# Mutations in a nanobody designed against ZapA

The target was cell division protein ZapA from Flavobacteriales.

Target sequence: METIRLNIAGREYPLRAPASEVENLRRAAATINDQFDAFKAQFNAEDPVDLLAMTALHLATRGQPKDQDKAASTEHIPEATRERMAEISTHLKHLLEV

Starting nanobody (VHH), numbered sequentially along the chain: QVQLQESGGGLVQPGGSLRLSCAASGFSFKYDYMSWVRQAPGEGREWVSSISSSGRFTWYADSVKGRFTIARDNVKNTLYLLMDSLKSDDTAVYYCAKTYSSFGDSPVEYWGQGTQVTVSS

Here is the predicted structure of the unmutated complex.
């Protein structure tokens, strides 16, 4: 077990993990941060919590098994799901503007 | 032990160019944000530029945008700052820094030793 420090969305998180998992955890944090920065560049939003929530949603929908590339495209998302995602995105943008 | 060692500073004329380097050791450089911060004589420290862990995203203070370029080599664990069109206002000690995020309000986790850049006619 090793103590590592992960930087995620501008915050440091001390964690204990087996040495065999340290590389995977650091790579995962870097992946989260890359997508976080992509959304930050795309939206005029500075709240790390809102940006991290959007990042988590994006990564969770990309991480689905089978047809992952199709699931990442809004063109392949069922109408009901697309509407729910639009509602969430609009709600987050409203909260950021308040 | 984390170490950040800057080099490449010196005396240049206005309009000149310099390349700063920062050799990093003691941590997994390729997974961290890195930044350049400078301190002019009698001034506080001023954020200059930051780069994401992969190098995919870069950020610059308005005062240097278009003139400075931040880059990194994750194989050599080295951070760079390419400075073009230097002005007298760029005279400062330049620090390599390991930071938590992309912008100048990020806390600095580790500071380098600093390298002097002097721009004078």
């Amino acid at each position: 077990m090793e103590t590592i420090r992960l930087n995620i969305a501008g915050r440091e998180y001390p964690l204990r993990a087996p040495a065999s998992e340290v590389e995977n955890l650091r790579r995962a944090a870097a992946t989260i941060n890359d997508q976080f920065d992509a959304f930050k560049a795309q939206f005029n939003a500075e709240d790390p919590v809102d940006l991290l929530a959007m990042t988590a949603l994006h990564l969770a929908t990309r991480g689905q098994p089978k047809d992952q590339d199709k699931a990442a495209s809004t063109e392949h998302i069922p109408e009901a799901t697309r509407e729910r995602m639009a509602e969430i995105s609009t709600h987050l943008k409203h909260l950021l503007e308040v | 032990q984390v170490q950040l060692q800057e080099s490449g500073g010196g005396l240049v004329q206005p309009g000149g160019s310099l390349r700063l380097s920062c050799a990093a050791s003691g941590f997994s450089f390729k997974y961290d944000y890195m930044s350049w911060v400078r301190q002019a004589p009698g001034e506080g420290r001023e954020w200059v530029s930051s780069i994401s862990s992969s190098g995919r995203f870069t950020w610059y203070a308005d005062s240097v945008k278009g003139r400075f370029t931040i880059a990194r080599d994750n194989v050599k664990n080295t951070l760079y700052l390419l400075m073009d069109s230097l002005k007298s206002d760029d005279t400062a000690v330049y620090y390599c820094a390991k930071t938590y995020s992309s912008f100048g309000d990020s806390p600095v986790e580790y500071w380098g030793q600093g390298t002097q850049v002097t721009v004078s006619s």

All structures and binding outcomes came from computed predictions, not measurements.

## Round 1: S52->N, R56->S and P107->G

The starting design was the first template. In its CDR2, S52 grazed target D37 and R56 formed a salt bridge with target D34, while P107 in CDR3 had no stable contact. When introduced together, S52->N, R56->S and P107->G were predicted to impair binding. No reliable pose emerged. Losing the salt bridge may have contributed, but the three effects could not be separated.

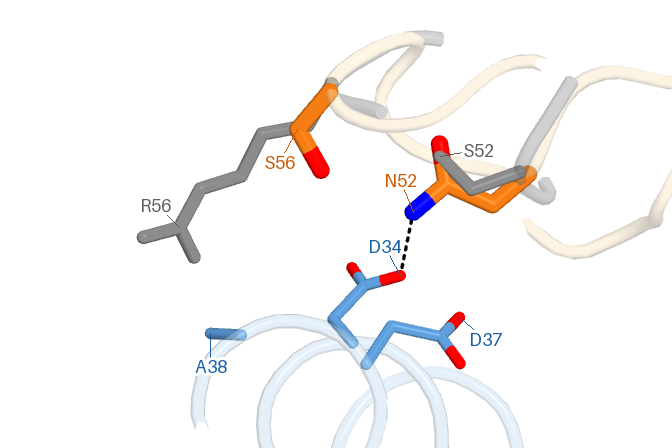
R56->S and S52->N near target D34, D37 and A38, with old side chains gray, new ones orange and target residues blue. Only one of the repeated predictions is pictured each time, with dashes for its possible hydrogen bonds; the text follows the consensus of the predictions, so the two can differ.

## Round 2: S28->W, Y31->K and K98->T

In CDR1, S28 brushed target R26, and Y31 hydrogen-bonded to target E23 while packing against E23, R26 and R27. K98 in CDR3 had no steady target partner. The form carrying S28->W, Y31->K and K98->T performed worse than the template in prediction and could not be placed confidently. One possible cause was the exchange of an aromatic ring for a positive charge beside two target arginines.

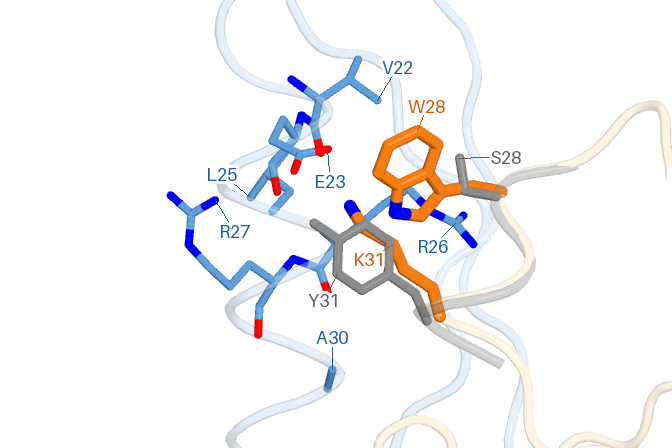
Y31->K and S28->W, laid onto the template's pose, near target E23, R26 and R27.

## Round 3: S54->N

S54->N enlarged a CDR2 serine that lightly touched target D34. The modelled binder was likely looser than the template. Its pose was uncertain, so contacts offered no explanation, though room at this position may be limited.

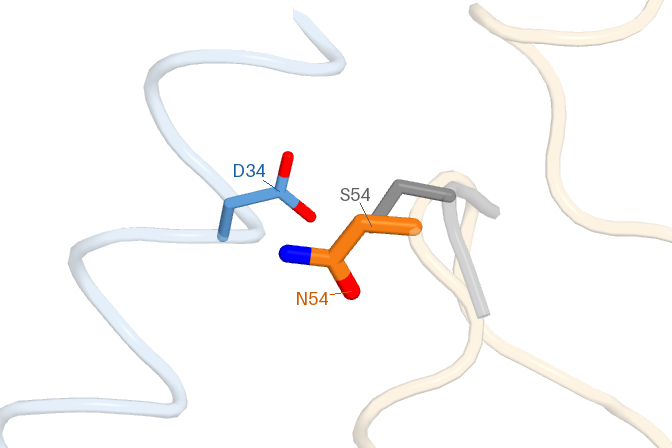
S54->N beside target D34.

## Round 4: F57->V

F57->V removed a CDR2 ring that lay against target D37 and A38. For predicted binding, the mutation was largely inconsequential, and it was not kept. V57 still packed against target D37, although binder Y100 lost its packing with target N7 and E12, as did binder F103 with target K40. The ring therefore appeared dispensable.

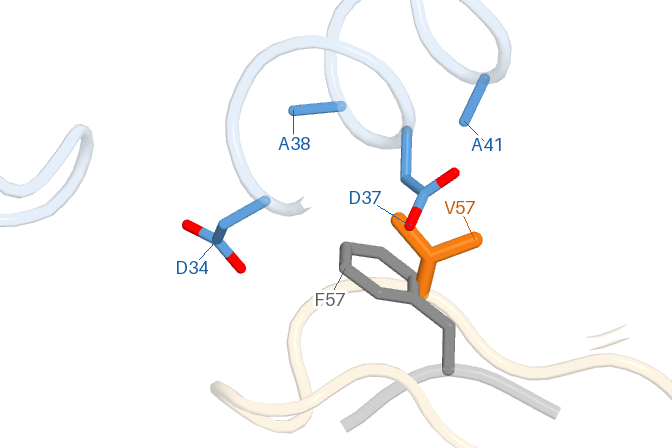
F57->V near target D34, D37, A38 and A41.

## Round 5: F57->R and E109->K

Binder F57 rested on target D37 and A38, and E109 in CDR3 sat near the like-charged target E12. For F57->R with E109->K, binding was expected to fall. Both mutations put positive charges near target acids, yet no dependable pose resulted, and the cause remained unresolved.

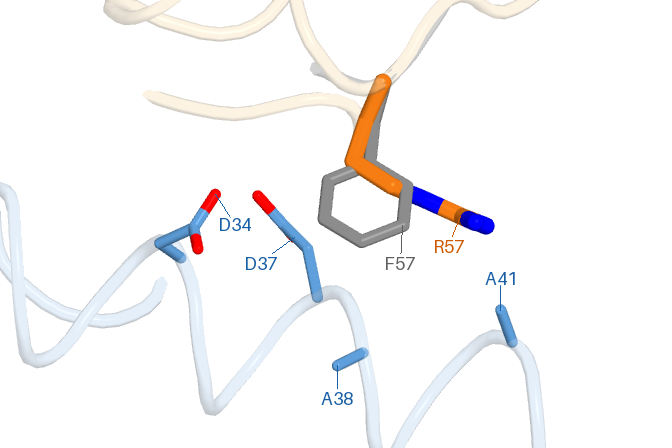
F57->R, laid onto the template's pose, near target D34, D37 and A38.

## Round 6: D32->S, S53->R and S102->R

D32 in CDR1 formed a salt bridge with target R26. S53 in CDR2 skimmed target A30, and S102 in CDR3 just reached target D37 and K40. The predicted interface with D32->S, S53->R and S102->R was likely worse than the template's. The variant had no clear placement, perhaps because of the lost charge pair or crowding by the arginines.

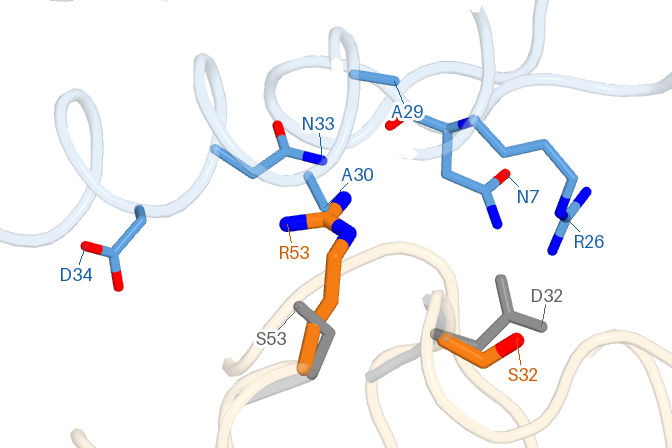
S53->R and D32->S, laid onto the template's pose, near target R26, A30 and D34.

## Round 7: Y33->H, S53->Y and W59->H

Y33 in CDR1 packed against target N33 and D37 and hydrogen-bonded to the latter. In CDR2, S53 grazed target A30 and W59 leaned on target D37. Introducing Y33->H, S53->Y and W59->H impaired predicted binding and left the pose unsettled. Shrinking two aromatics around target D37 could have been responsible, as could added bulk at binder position 53.

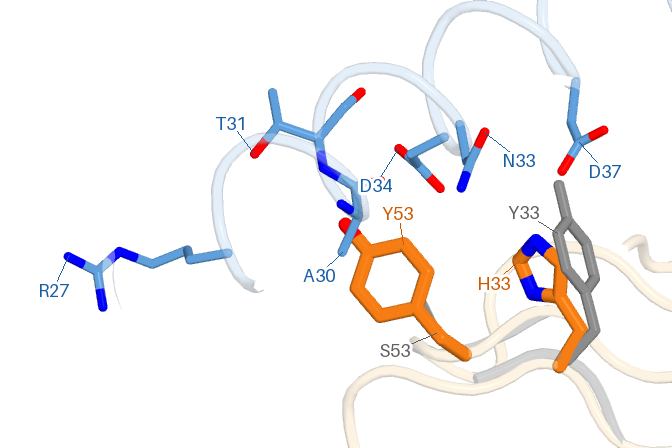
Y33->H and S53->Y, laid onto the template's pose, near target A30, N33 and D37.

## Round 8: S28->W

S28->W alone replaced the CDR1 serine that brushed target R26. Against ZapA, this form was predicted to perform better than the template, and it became the new template. W28 packed against target E23 and R26, probably because its broad indole ring could cover helix side chains that serine scarcely reached. The loss in round 2 thus likely involved Y31->K, K98->T or both.

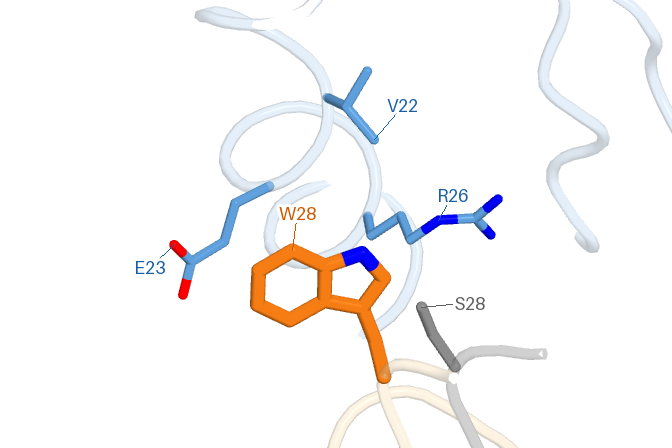
S28->W near target V22, E23 and R26.

## Round 9: Y31->F and F57->L

Binder Y31 hydrogen-bonded to target E23 and lay across E23, R26, R27 and A30, while binder F57 covered target D37 and A38. With Y31->F and F57->L, the modelled binder was likely looser than the template, and its pose was unreliable. Removal of the tyrosine hydroxyl was a plausible cause, since position 57 had tolerated valine, but the leucine could not be excluded.

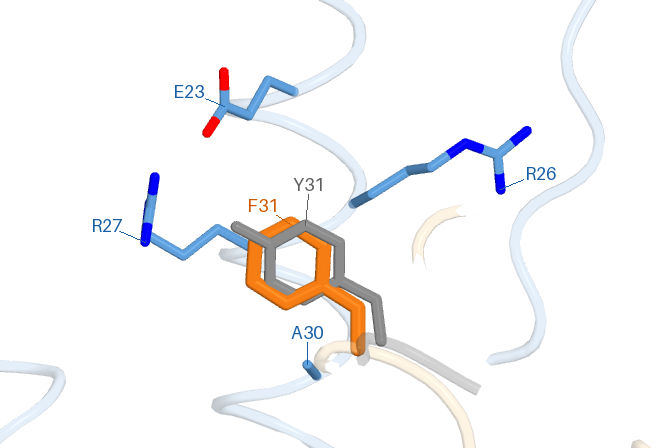
Y31->F near target E23, R26, R27 and A30.

## Round 10: F103->Y

F103->Y added a hydroxyl to a CDR3 ring that packed against target K40. The mutation made little difference to predicted binding and was not adopted. Y103 made only marginal contact with target K40, suggesting that this packing contributed little.

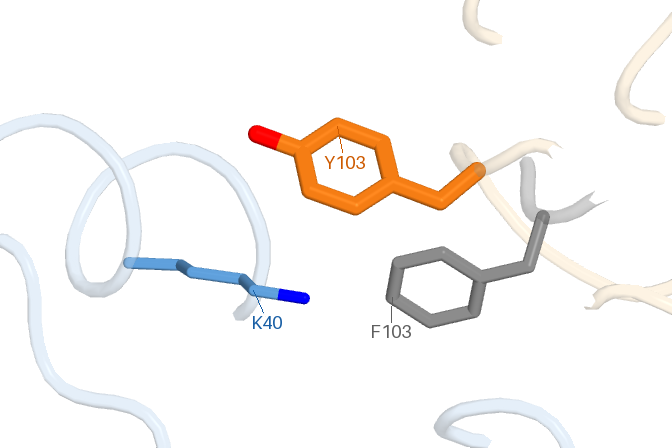
F103->Y beside target K40.

## Round 11: S53->M

S53->M lengthened the CDR2 side chain that skimmed target A30. The model expected binding to fall and gave no trustworthy pose. Together with the arginine and tyrosine variants, this suggested that position 53 had little room for a large residue.

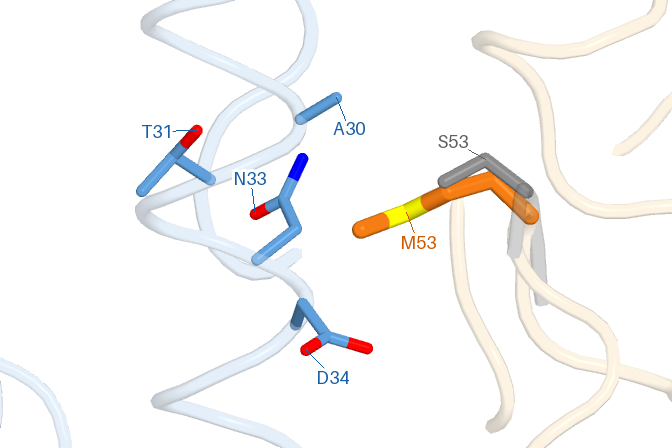
S53->M near target A30, T31, N33 and D34.

## Round 12: S54->D

In this template, S54 in CDR2 hydrogen-bonded to target D34. The computed interface for S54->D was likely worse than the template's, with no well-defined pose. Repulsion between carboxylates may have played a part, but neutral asparagine had also fared poorly, pointing to a preference for serine's small size and hydroxyl.

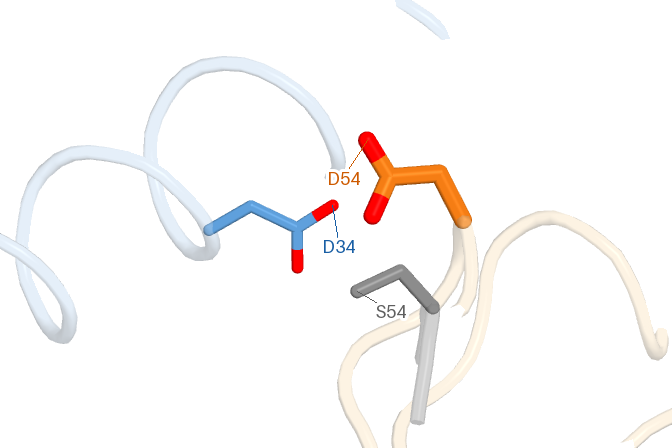
S54->D beside target D34.

## Round 13: R56->S

R56->S, this time alone, removed the CDR2 arginine paired with target D34. For predicted binding, it was harmful. S56 made no lasting target contact, which implied that the salt bridge mattered and that its loss could have contributed in round 1.

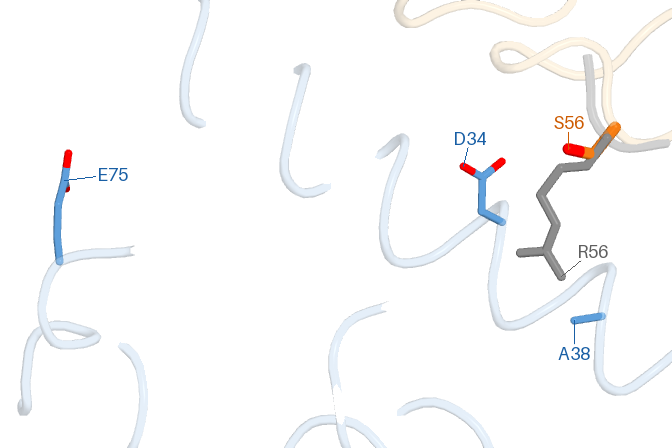
R56->S with target D34, A38 and E75.

## Round 14: S52->N and F57->V

In CDR2, S52 lightly touched target D34 and D37, and F57 packed against target D37 and A38. The form with S52->N and F57->V was predicted to perform far better than the template, and both mutations were carried forward.

N52 hydrogen-bonded to both target aspartates, and V57 preserved the packing. Elsewhere, binder W28 gained contact with target V22, while binder Y33 lost its packing on target N33 and binder Y100 lost a hydrogen bond to target E12. Because F57->V had been neutral on the earlier template, the gain probably came from the amide bridging two acids one helical turn apart. S52->N was never tested alone, however, and may have needed the smaller valine nearby.

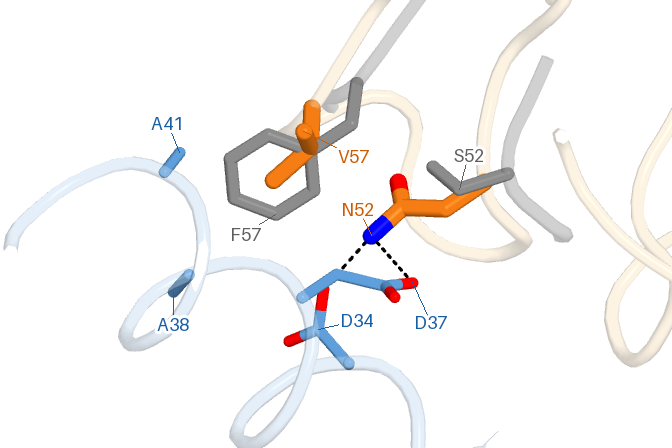
F57->V and S52->N near target D34, D37, A38 and A41.

## Round 15: Y100->T, F103->G and P107->R

In CDR3, Y100 packed against E12 on a target strand, whereas F103 and P107 had no steady target contact at this stage. With Y100->T, F103->G and P107->R, the modelled binder was likely tighter, and all three entered the template. R107 formed a salt bridge with target E12, T100 only brushed target N7 and E12, and G103 had no stable partner. The new charge pair was the most evident explanation, although this round did not isolate it.

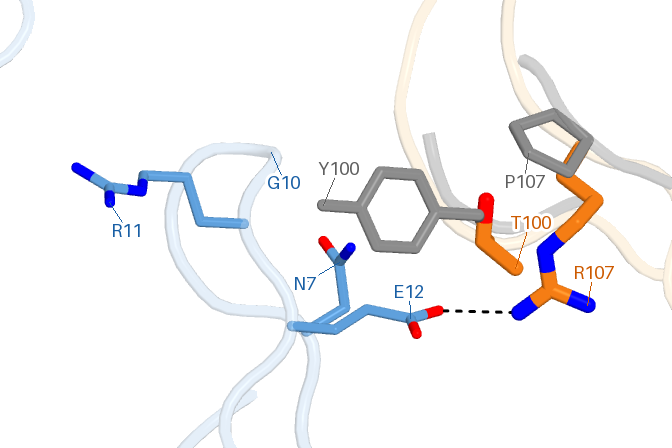
Y100->T and P107->R near target N7, G10, R11 and E12.

## Round 16: R56->S and R107->E

Binder R56 packed and formed a salt bridge with target D34, and hydrogen-bonded to target Q35. Binder R107 was paired with target E12. R56->S with R107->E was harmful to predicted binding. S56 scarcely reached target D34, and E107 had no steady contact. Binder S53 gained a hydrogen bond to target D34, but binder N52 lost its bond to target D37. Removing both salt bridges probably drove the decline, though the share of each was unknown.

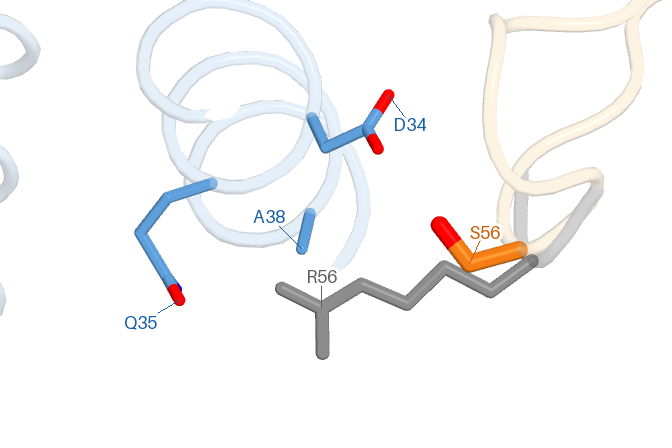
R56->S near target D34, Q35 and A38.

## Round 17: Y31->W

Y31 in CDR1 now hydrogen-bonded to target E23 and R27 and packed against both, as well as R26 and A30. For Y31->W, the model expected binding to fall. W31 retained the packing but neither hydrogen bond. In line with the lysine and phenylalanine variants, this suggested that the site favored tyrosine's ring and hydroxyl together.

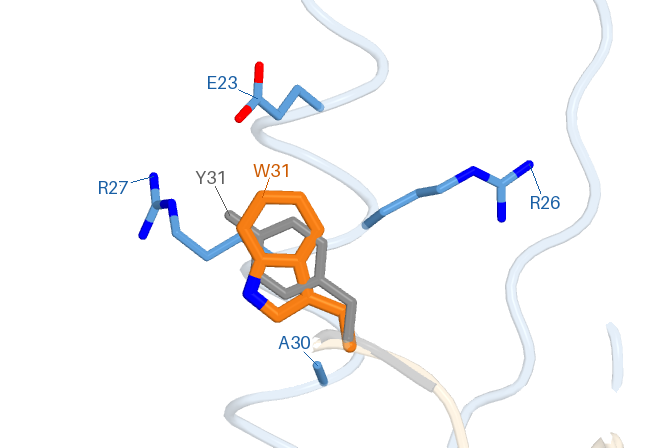
Y31->W near target E23, R26, R27 and A30.

## The final design and what ZapA favored

The best design was the template from round 15, carrying S28->W, S52->N, F57->V, Y100->T, F103->G and P107->R. It was predicted to bind far better than the starting nanobody, with a confidently modelled interface.

Final sequence: QVQLQESGGGLVQPGGSLRLSCAASGFWFKYDYMSWVRQAPGEGREWVSSINSSGRVTWYADSVKGRFTIARDNVKNTLYLLMDSLKSDDTAVYYCAKTTSSGGDSRVEYWGQGTQVTVSS

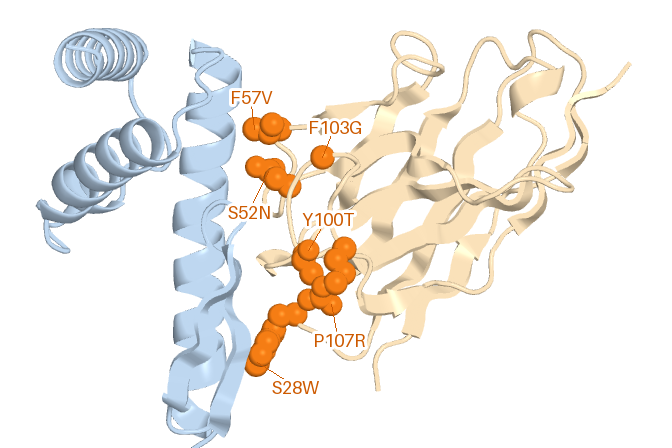
The final complex, with ZapA pale blue, the nanobody pale orange and side chains that differ from the start as orange spheres.

Against the helical target surface from V22 to A30, the predictions favored aromatic CDR1 residues: tryptophan at 28 for packing, and tyrosine at 31 for both packing and hydrogen bonds. Around target D34 and D37, they favored hydrogen-bond donors and a positive charge, supplied by binder Y33, N52, S54 and R56, with V57 and W59 packing alongside. At target E12, they favored a CDR3 presenting arginine at 107, whereas a ring at binder position 103 appeared unnecessary.

The predictions argued against replacing binder Y31, enlarging S53 or S54, or removing R56. Positive charge seemed useful where it formed a defined salt bridge, since the combinations that added it at binder positions 31, 53, 57, 102 or 109 all lowered predicted binding.